Client: The target is an anti-sigma factor antagonist from Actinomycetes: MAHKISNSDFVSDSAELAGGTLTIATVSHGSIVALTVWGSIDLLTVPQLTEAVDEAVAGRPEGLIIDLTYTDFLSSVGMAALVNAHDAVLPSGGRFGVVAEGSSTARPIKLVGLDQTISLYATIEDALQALTEELAPATRRASA

The starting binder is a nanobody: EVQLVESGGGLVQAGGSLRLSCVASGIPYLSPLLAWYRQPPGNERDWVATITLVTTTYADSVKGRFTVSRDNAKNTLYLQMNSLEPEDTATYYCWDLLSAIWGQGTLVTVSS

Backbone model:
């Protein structure tokens, strides 16, 4: 029962706080593309993230990282966008990771068990190291 | 309003099989992540399996015995349970990420 009220309040608060926009920076680290997201990811703003992911995936990267270090808020629709990003990269053999720590991003992801499907890292450096290791020939032959 | 309805539970002997269904209604689009959980009598709810559009993942205790699948045309999630053990006795729930709701659950009892 309380879950429906919480979701509605969550989205409403995010829209007011965010002002309805995200800032997204794209950086390539070799064959790994990292998207760093500032602002609140909610129903009103998530199309901007989806568009950035679509552009990144069109380049067929070997790895995609969504860095939420500076993200103020992550809603359930935002978490669905992370799943869609994960699913967009994997069919081509790519690897996917999310950088998140703290109560506004990592905690919601863990609370709903999404970290059972999506690799979660504390820092961009950790994510880059892990994906680089996963893309190494010895590692890829076993887990791909 | 979104609703999830589980079915297919029942009494089965150890070594047997059951197929659970979860029918979602009121969802205008395909959910990117669906999951099965179970709650054994007197215990907390445990994760069983997750399915996205391209991946499936399983708890270690059910790997090789359970298979999750989805029929997107029917908006239905399935759990095929083989080689059932008494420890699999639980109420099984489906869960949808987008709506963040649970179904009512379906009871599975595995007797020796």

How does it sit?

Consultant: Numbered sequentially along each chain, it rests on a mostly helical surface. In CDR1, Pro32 meets target Ala80 and Leu33 meets Val83. CDR3 puts Trp95 against target Val112, Leu97 against Met79 and Ala80, and Leu98 against Ala80. In CDR2, Thr52 touches target Val83 and hydrogen-bonds to Asp87, Val54 lies against Asp87, and Thr55 against His86. Framework Trp47 meets target Gln116. All structures and binding effects here are computed estimates, untested by experiment.

Client: The first round is Thr50Lys in CDR2, where threonine just grazes target Thr117. Is that favourable or unfavourable for binding?

Consultant: Strongly unfavourable, by prediction. No reliable pose emerges, so contacts cannot explain it. This interface may be unable to settle a long, charged side chain there.

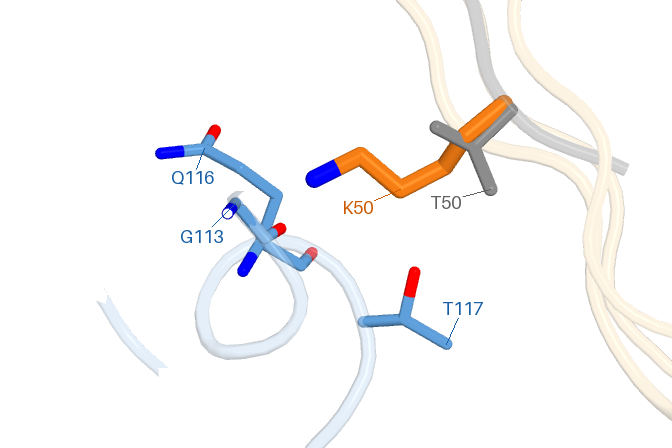
Thr50Lys overlaid on the earlier pose, with the old side chain gray, the new one orange, and target Gly113, Gln116 and Thr117 blue. These views use one predicted model apiece and draw its polar contacts as dashes; the text counts only contacts that most of the models share.

Client: Leu33Phe replaces the leucine resting on target Val83. Does it undermine what the template, our best design so far, does well?

Consultant: No, it is predicted to keep pace, and the template stays. Phenylalanine holds Val83 and also reaches target Leu114, while binder Pro32 picks up Asn84 and Val54 picks up Pro91. Extra contact alone is apparently not enough.

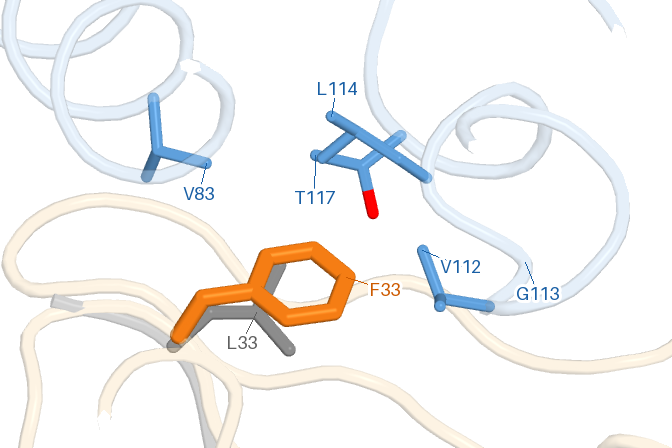
Leu33Phe beside target Val83, Gly113 and Leu114.

Client: Trp95Leu and Leu97Pro come together. Trp95 covers target Val112, and Leu97 covers Met79 and Ala80. Do they make a better binder?

Consultant: No, a far worse one in the predictions, with no dependable placement. Leucine offers less surface than tryptophan, and proline restricts the backbone; either could disturb CDR3.

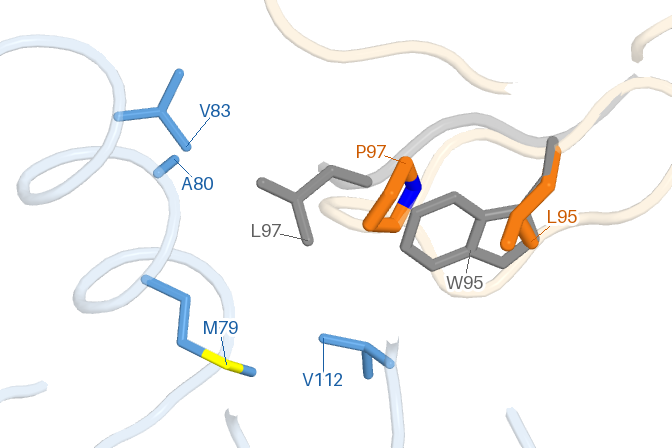
Trp95Leu and Leu97Pro overlaid on the earlier pose, near target Met79, Ala80 and Val112.

Client: Take Leu97Ile alone, at that same contact with target Met79 and Ala80. Favourable or unfavourable?

Consultant: Predicted to be very unfavourable, leaving the pose uncertain. Isoleucine is as large as leucine but branches nearer the backbone, which suggests that shape matters here.

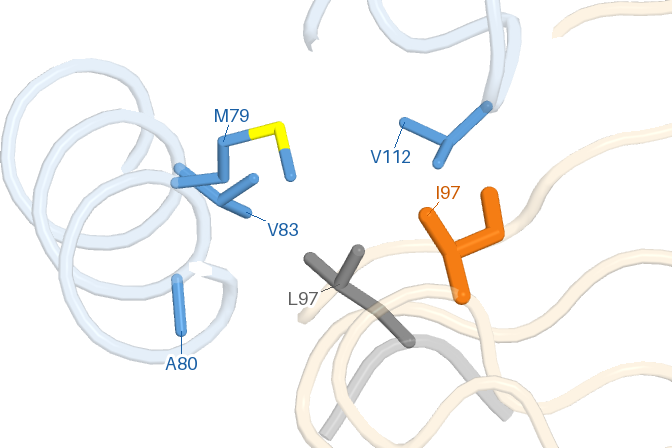
Leu97Ile overlaid on the earlier pose, near target Met79, Ala80 and Val112.

Client: Next are Leu33Ile, at target Val83, and Thr57Arg, where threonine brushes target Gln116 and Thr117. Do they undermine the template?

Consultant: Yes, severely, as modelled, and no convincing complex forms. Earlier branching at 33 or added bulk and charge at 57 could be responsible.

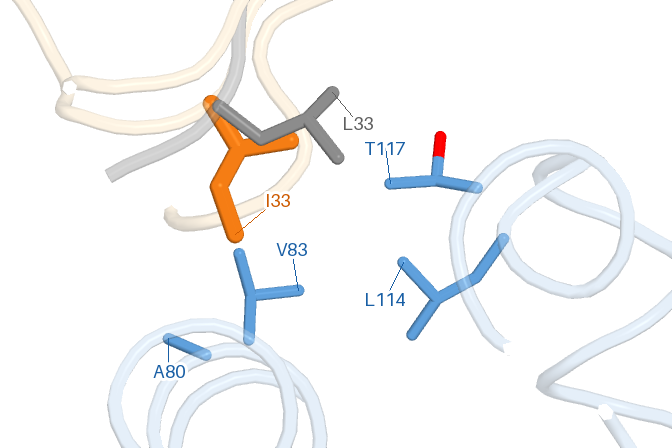
Leu33Ile beside target Ala80, Val83 and Leu114.

Client: Now Leu33Phe comes with Leu53Asn. Leu33 sits on target Val83, and Leu53 in CDR2 hardly reaches Asp87. Is this a better binder?

Consultant: Yes, it is predicted to be, and both changes enter the template. Phe33 spans target Val83 and Leu114, and the backbone of Asn53 hydrogen-bonds to Asp87. Since Phe33 alone looks neutral, Asn53 appears to tip the balance, perhaps in cooperation with it. A small polar residue may let the loop settle beside the acid more easily than leucine does.

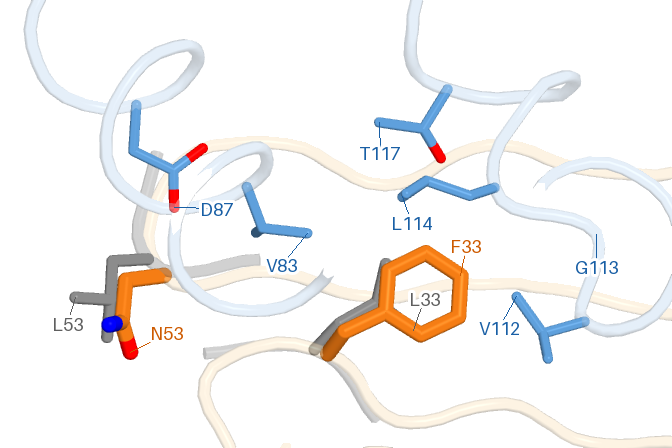
Leu33Phe and Leu53Asn with target Val83, Asp87 and Leu114.

Client: On this template, Thr50 lightly touches target Gly113 and Thr117. Is Thr50Lys favourable or unfavourable here?

Consultant: Favourable, by prediction, and it is carried forward. Lysine hydrogen-bonds to target Gln116 and the backbone of Gly113. The same change fares very badly in the starting design, so Phe33 and Asn53 probably steady an arrangement in which its amino group can reach partners.

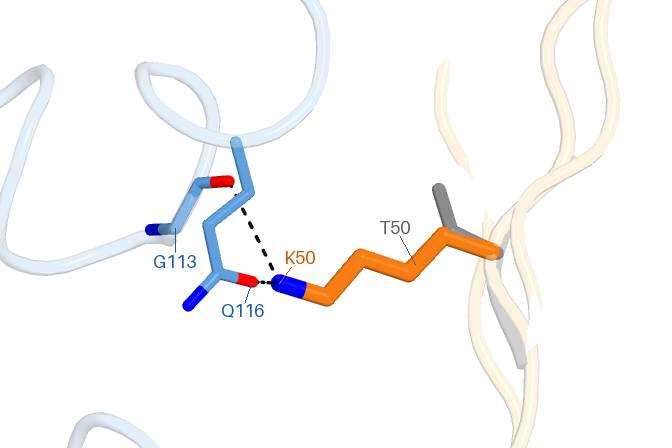
Thr50Lys with target Gly113 and Gln116, the old binder overlaid on the new pose.

Client: Leu97 now contacts target Met79, Ala80 and Val112, and Leu98 contacts Val77 and Ala80. Do Leu97Lys and Leu98Ile undermine that?

Consultant: Yes, the predicted loss is large, with no trustworthy pose. A charge among those nonpolar residues is plausibly costly, though Ile98 may contribute.

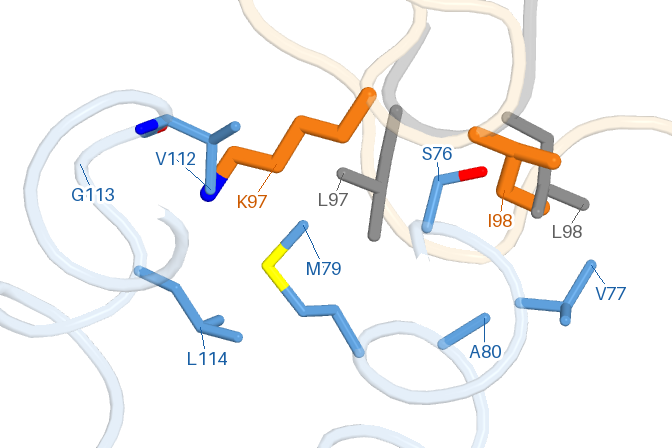
Leu97Lys and Leu98Ile overlaid on the earlier pose, near target Val77, Met79, Ala80 and Val112.

Client: Does Trp95Lys, replacing the ring against target Val112, make a better binder?

Consultant: No, a much worse one is expected, and its placement is unresolved. A thin, charged side chain probably cannot cover valine as the broad ring does.

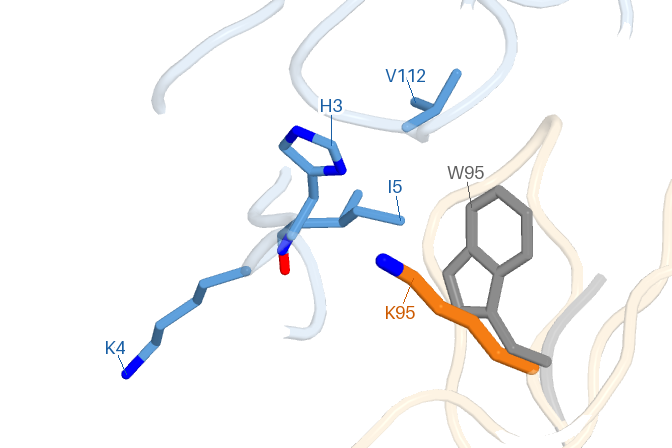
Trp95Lys overlaid on the earlier pose, near target His3, Lys4, Ile5 and Val112.

Client: Ala100Pro alters a CDR3 residue with no consistent target contact. Favourable or unfavourable?

Consultant: Favourable in the predictions, so it joins the template. Proline makes no lasting contact either, but binder Leu98 gains target Ser76. It may stiffen the loop in a useful shape, although the contacts cannot establish that.

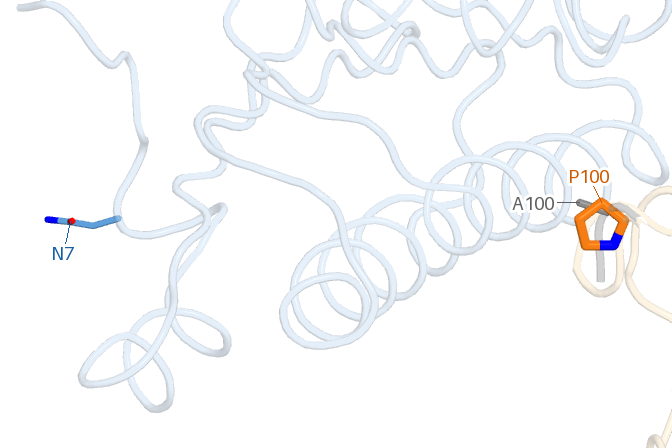
Ala100Pro with target Asn7.

Client: Phe33 lies against target Val83, Gly113 and Leu114, and Val54 against Asp87. Do Phe33Thr and Val54Leu undermine the template?

Consultant: Yes, modelled binding falls sharply, without a clear docking position. Threonine may leave the ring's space unfilled, or leucine may crowd Asp87; this round cannot separate them.

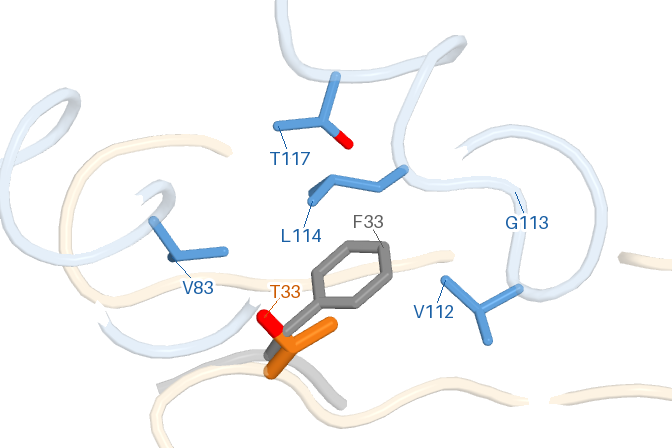
Phe33Thr overlaid on the earlier pose, near target Val83, Gly113 and Leu114.

Client: Asn53 bonds through its backbone to target Asp87. Does Asn53Asp improve the binder?

Consultant: No, it is predicted to be far worse and finds no secure pose. The shape hardly alters, so repulsion between the new negative charge and Asp87 is the likely cause.

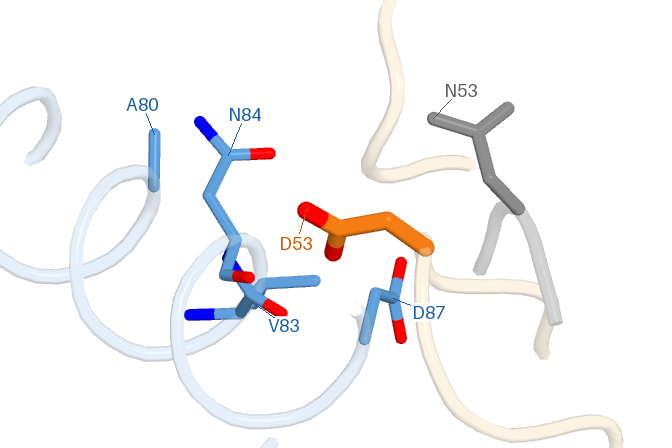
Asn53Asp overlaid on the earlier pose, near target Val83, Asn84 and Asp87.

Client: Leu97Phe puts a ring where leucine meets target Met79, Ala80 and Val112. Favourable or unfavourable?

Consultant: Heavily unfavourable, as computed, with the binder's position in doubt. Phenylalanine is hydrophobic too, but may be too bulky for this spot.

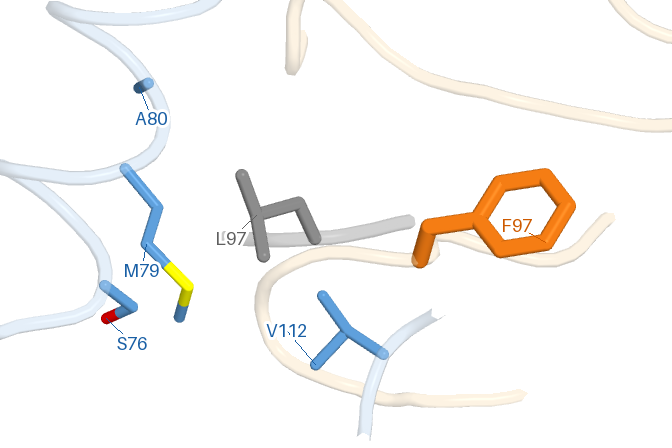
Leu97Phe beside target Met79, Ala80 and Val112.

Client: Leu97Val alters that same contact, together with Leu98Tyr, where leucine lies along target Ser76, Val77 and Ala80. Do they undermine the fit?

Consultant: Yes, greatly, according to the predictions, which settle on no firm arrangement. Valine may be too short or tyrosine too large, but neither is tried alone.

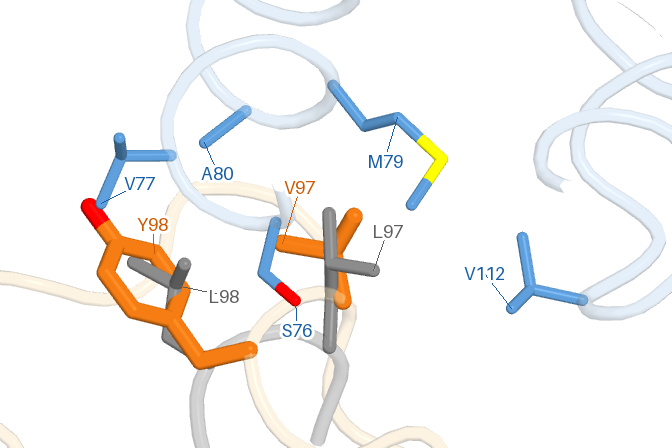
Leu97Val and Leu98Tyr beside target Ser76, Val77, Met79 and Ala80.

Client: With Leu97 against target Met79, Ala80 and Val112 in this template, does Leu97Ile make a better binder?

Consultant: No, a worse one by prediction, though the drop is smaller than in the starting design. Isoleucine keeps Met79 but loses Ala80 and Val112, again suggesting that leucine's branching suits the site.

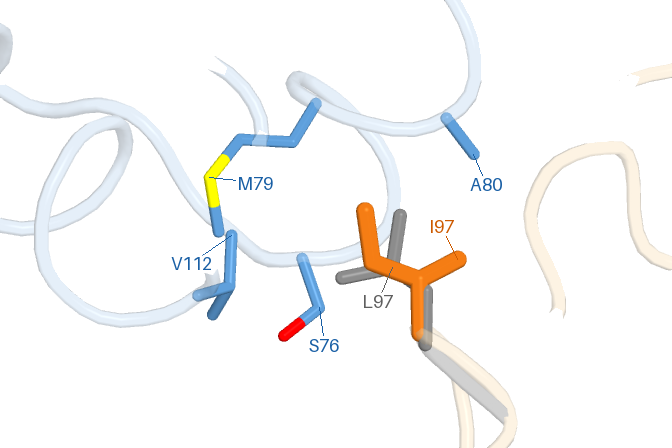
Leu97Ile beside target Met79, Ala80 and Val112.

Client: Which design comes out best overall?

Consultant: The one carrying Leu33Phe, Thr50Lys, Leu53Asn and Ala100Pro. It is predicted to bind far better than the start, with a confidently modelled interface: EVQLVESGGGLVQAGGSLRLSCVASGIPYLSPFLAWYRQPPGNERDWVAKITNVTTTYADSVKGRFTVSRDNAKNTLYLQMNSLEPEDTATYYCWDLLSPIWGQGTLVTVSS

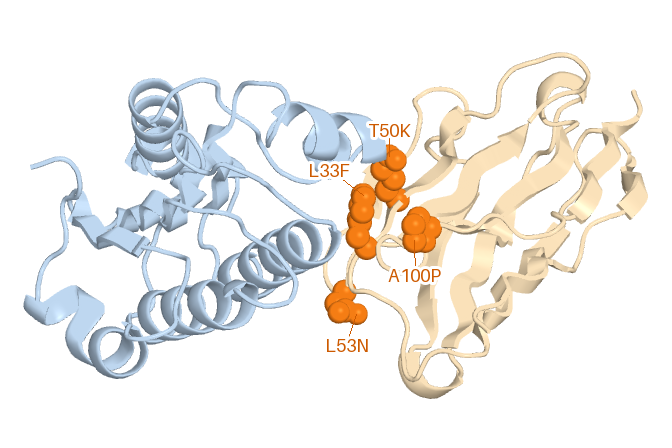
The whole final complex, with the target pale blue, the binder pale orange and the changed side chains as orange spheres.

Client: So what does this target want from a binder?

Consultant: The predictions favour closely fitted hydrophobic side chains: binder Phe33 over target Val83 and Leu114, Trp95 on Val112, Leu97 among Met79, Ala80 and Val112, and Leu98 along Ser76, Val77 and Ala80. Around these, they favour neutral polar Thr52 and Asn53 at target Asp87, and Lys50 reaching Gly113 and Gln116 once Phe33 and Asn53 are present. Pro100 seems to help indirectly.

They argue against an acid at binder position 53, lysine at 95, and isoleucine or phenylalanine at 97. Isoleucine and threonine at 33 are suspect too, though both appear only in paired changes.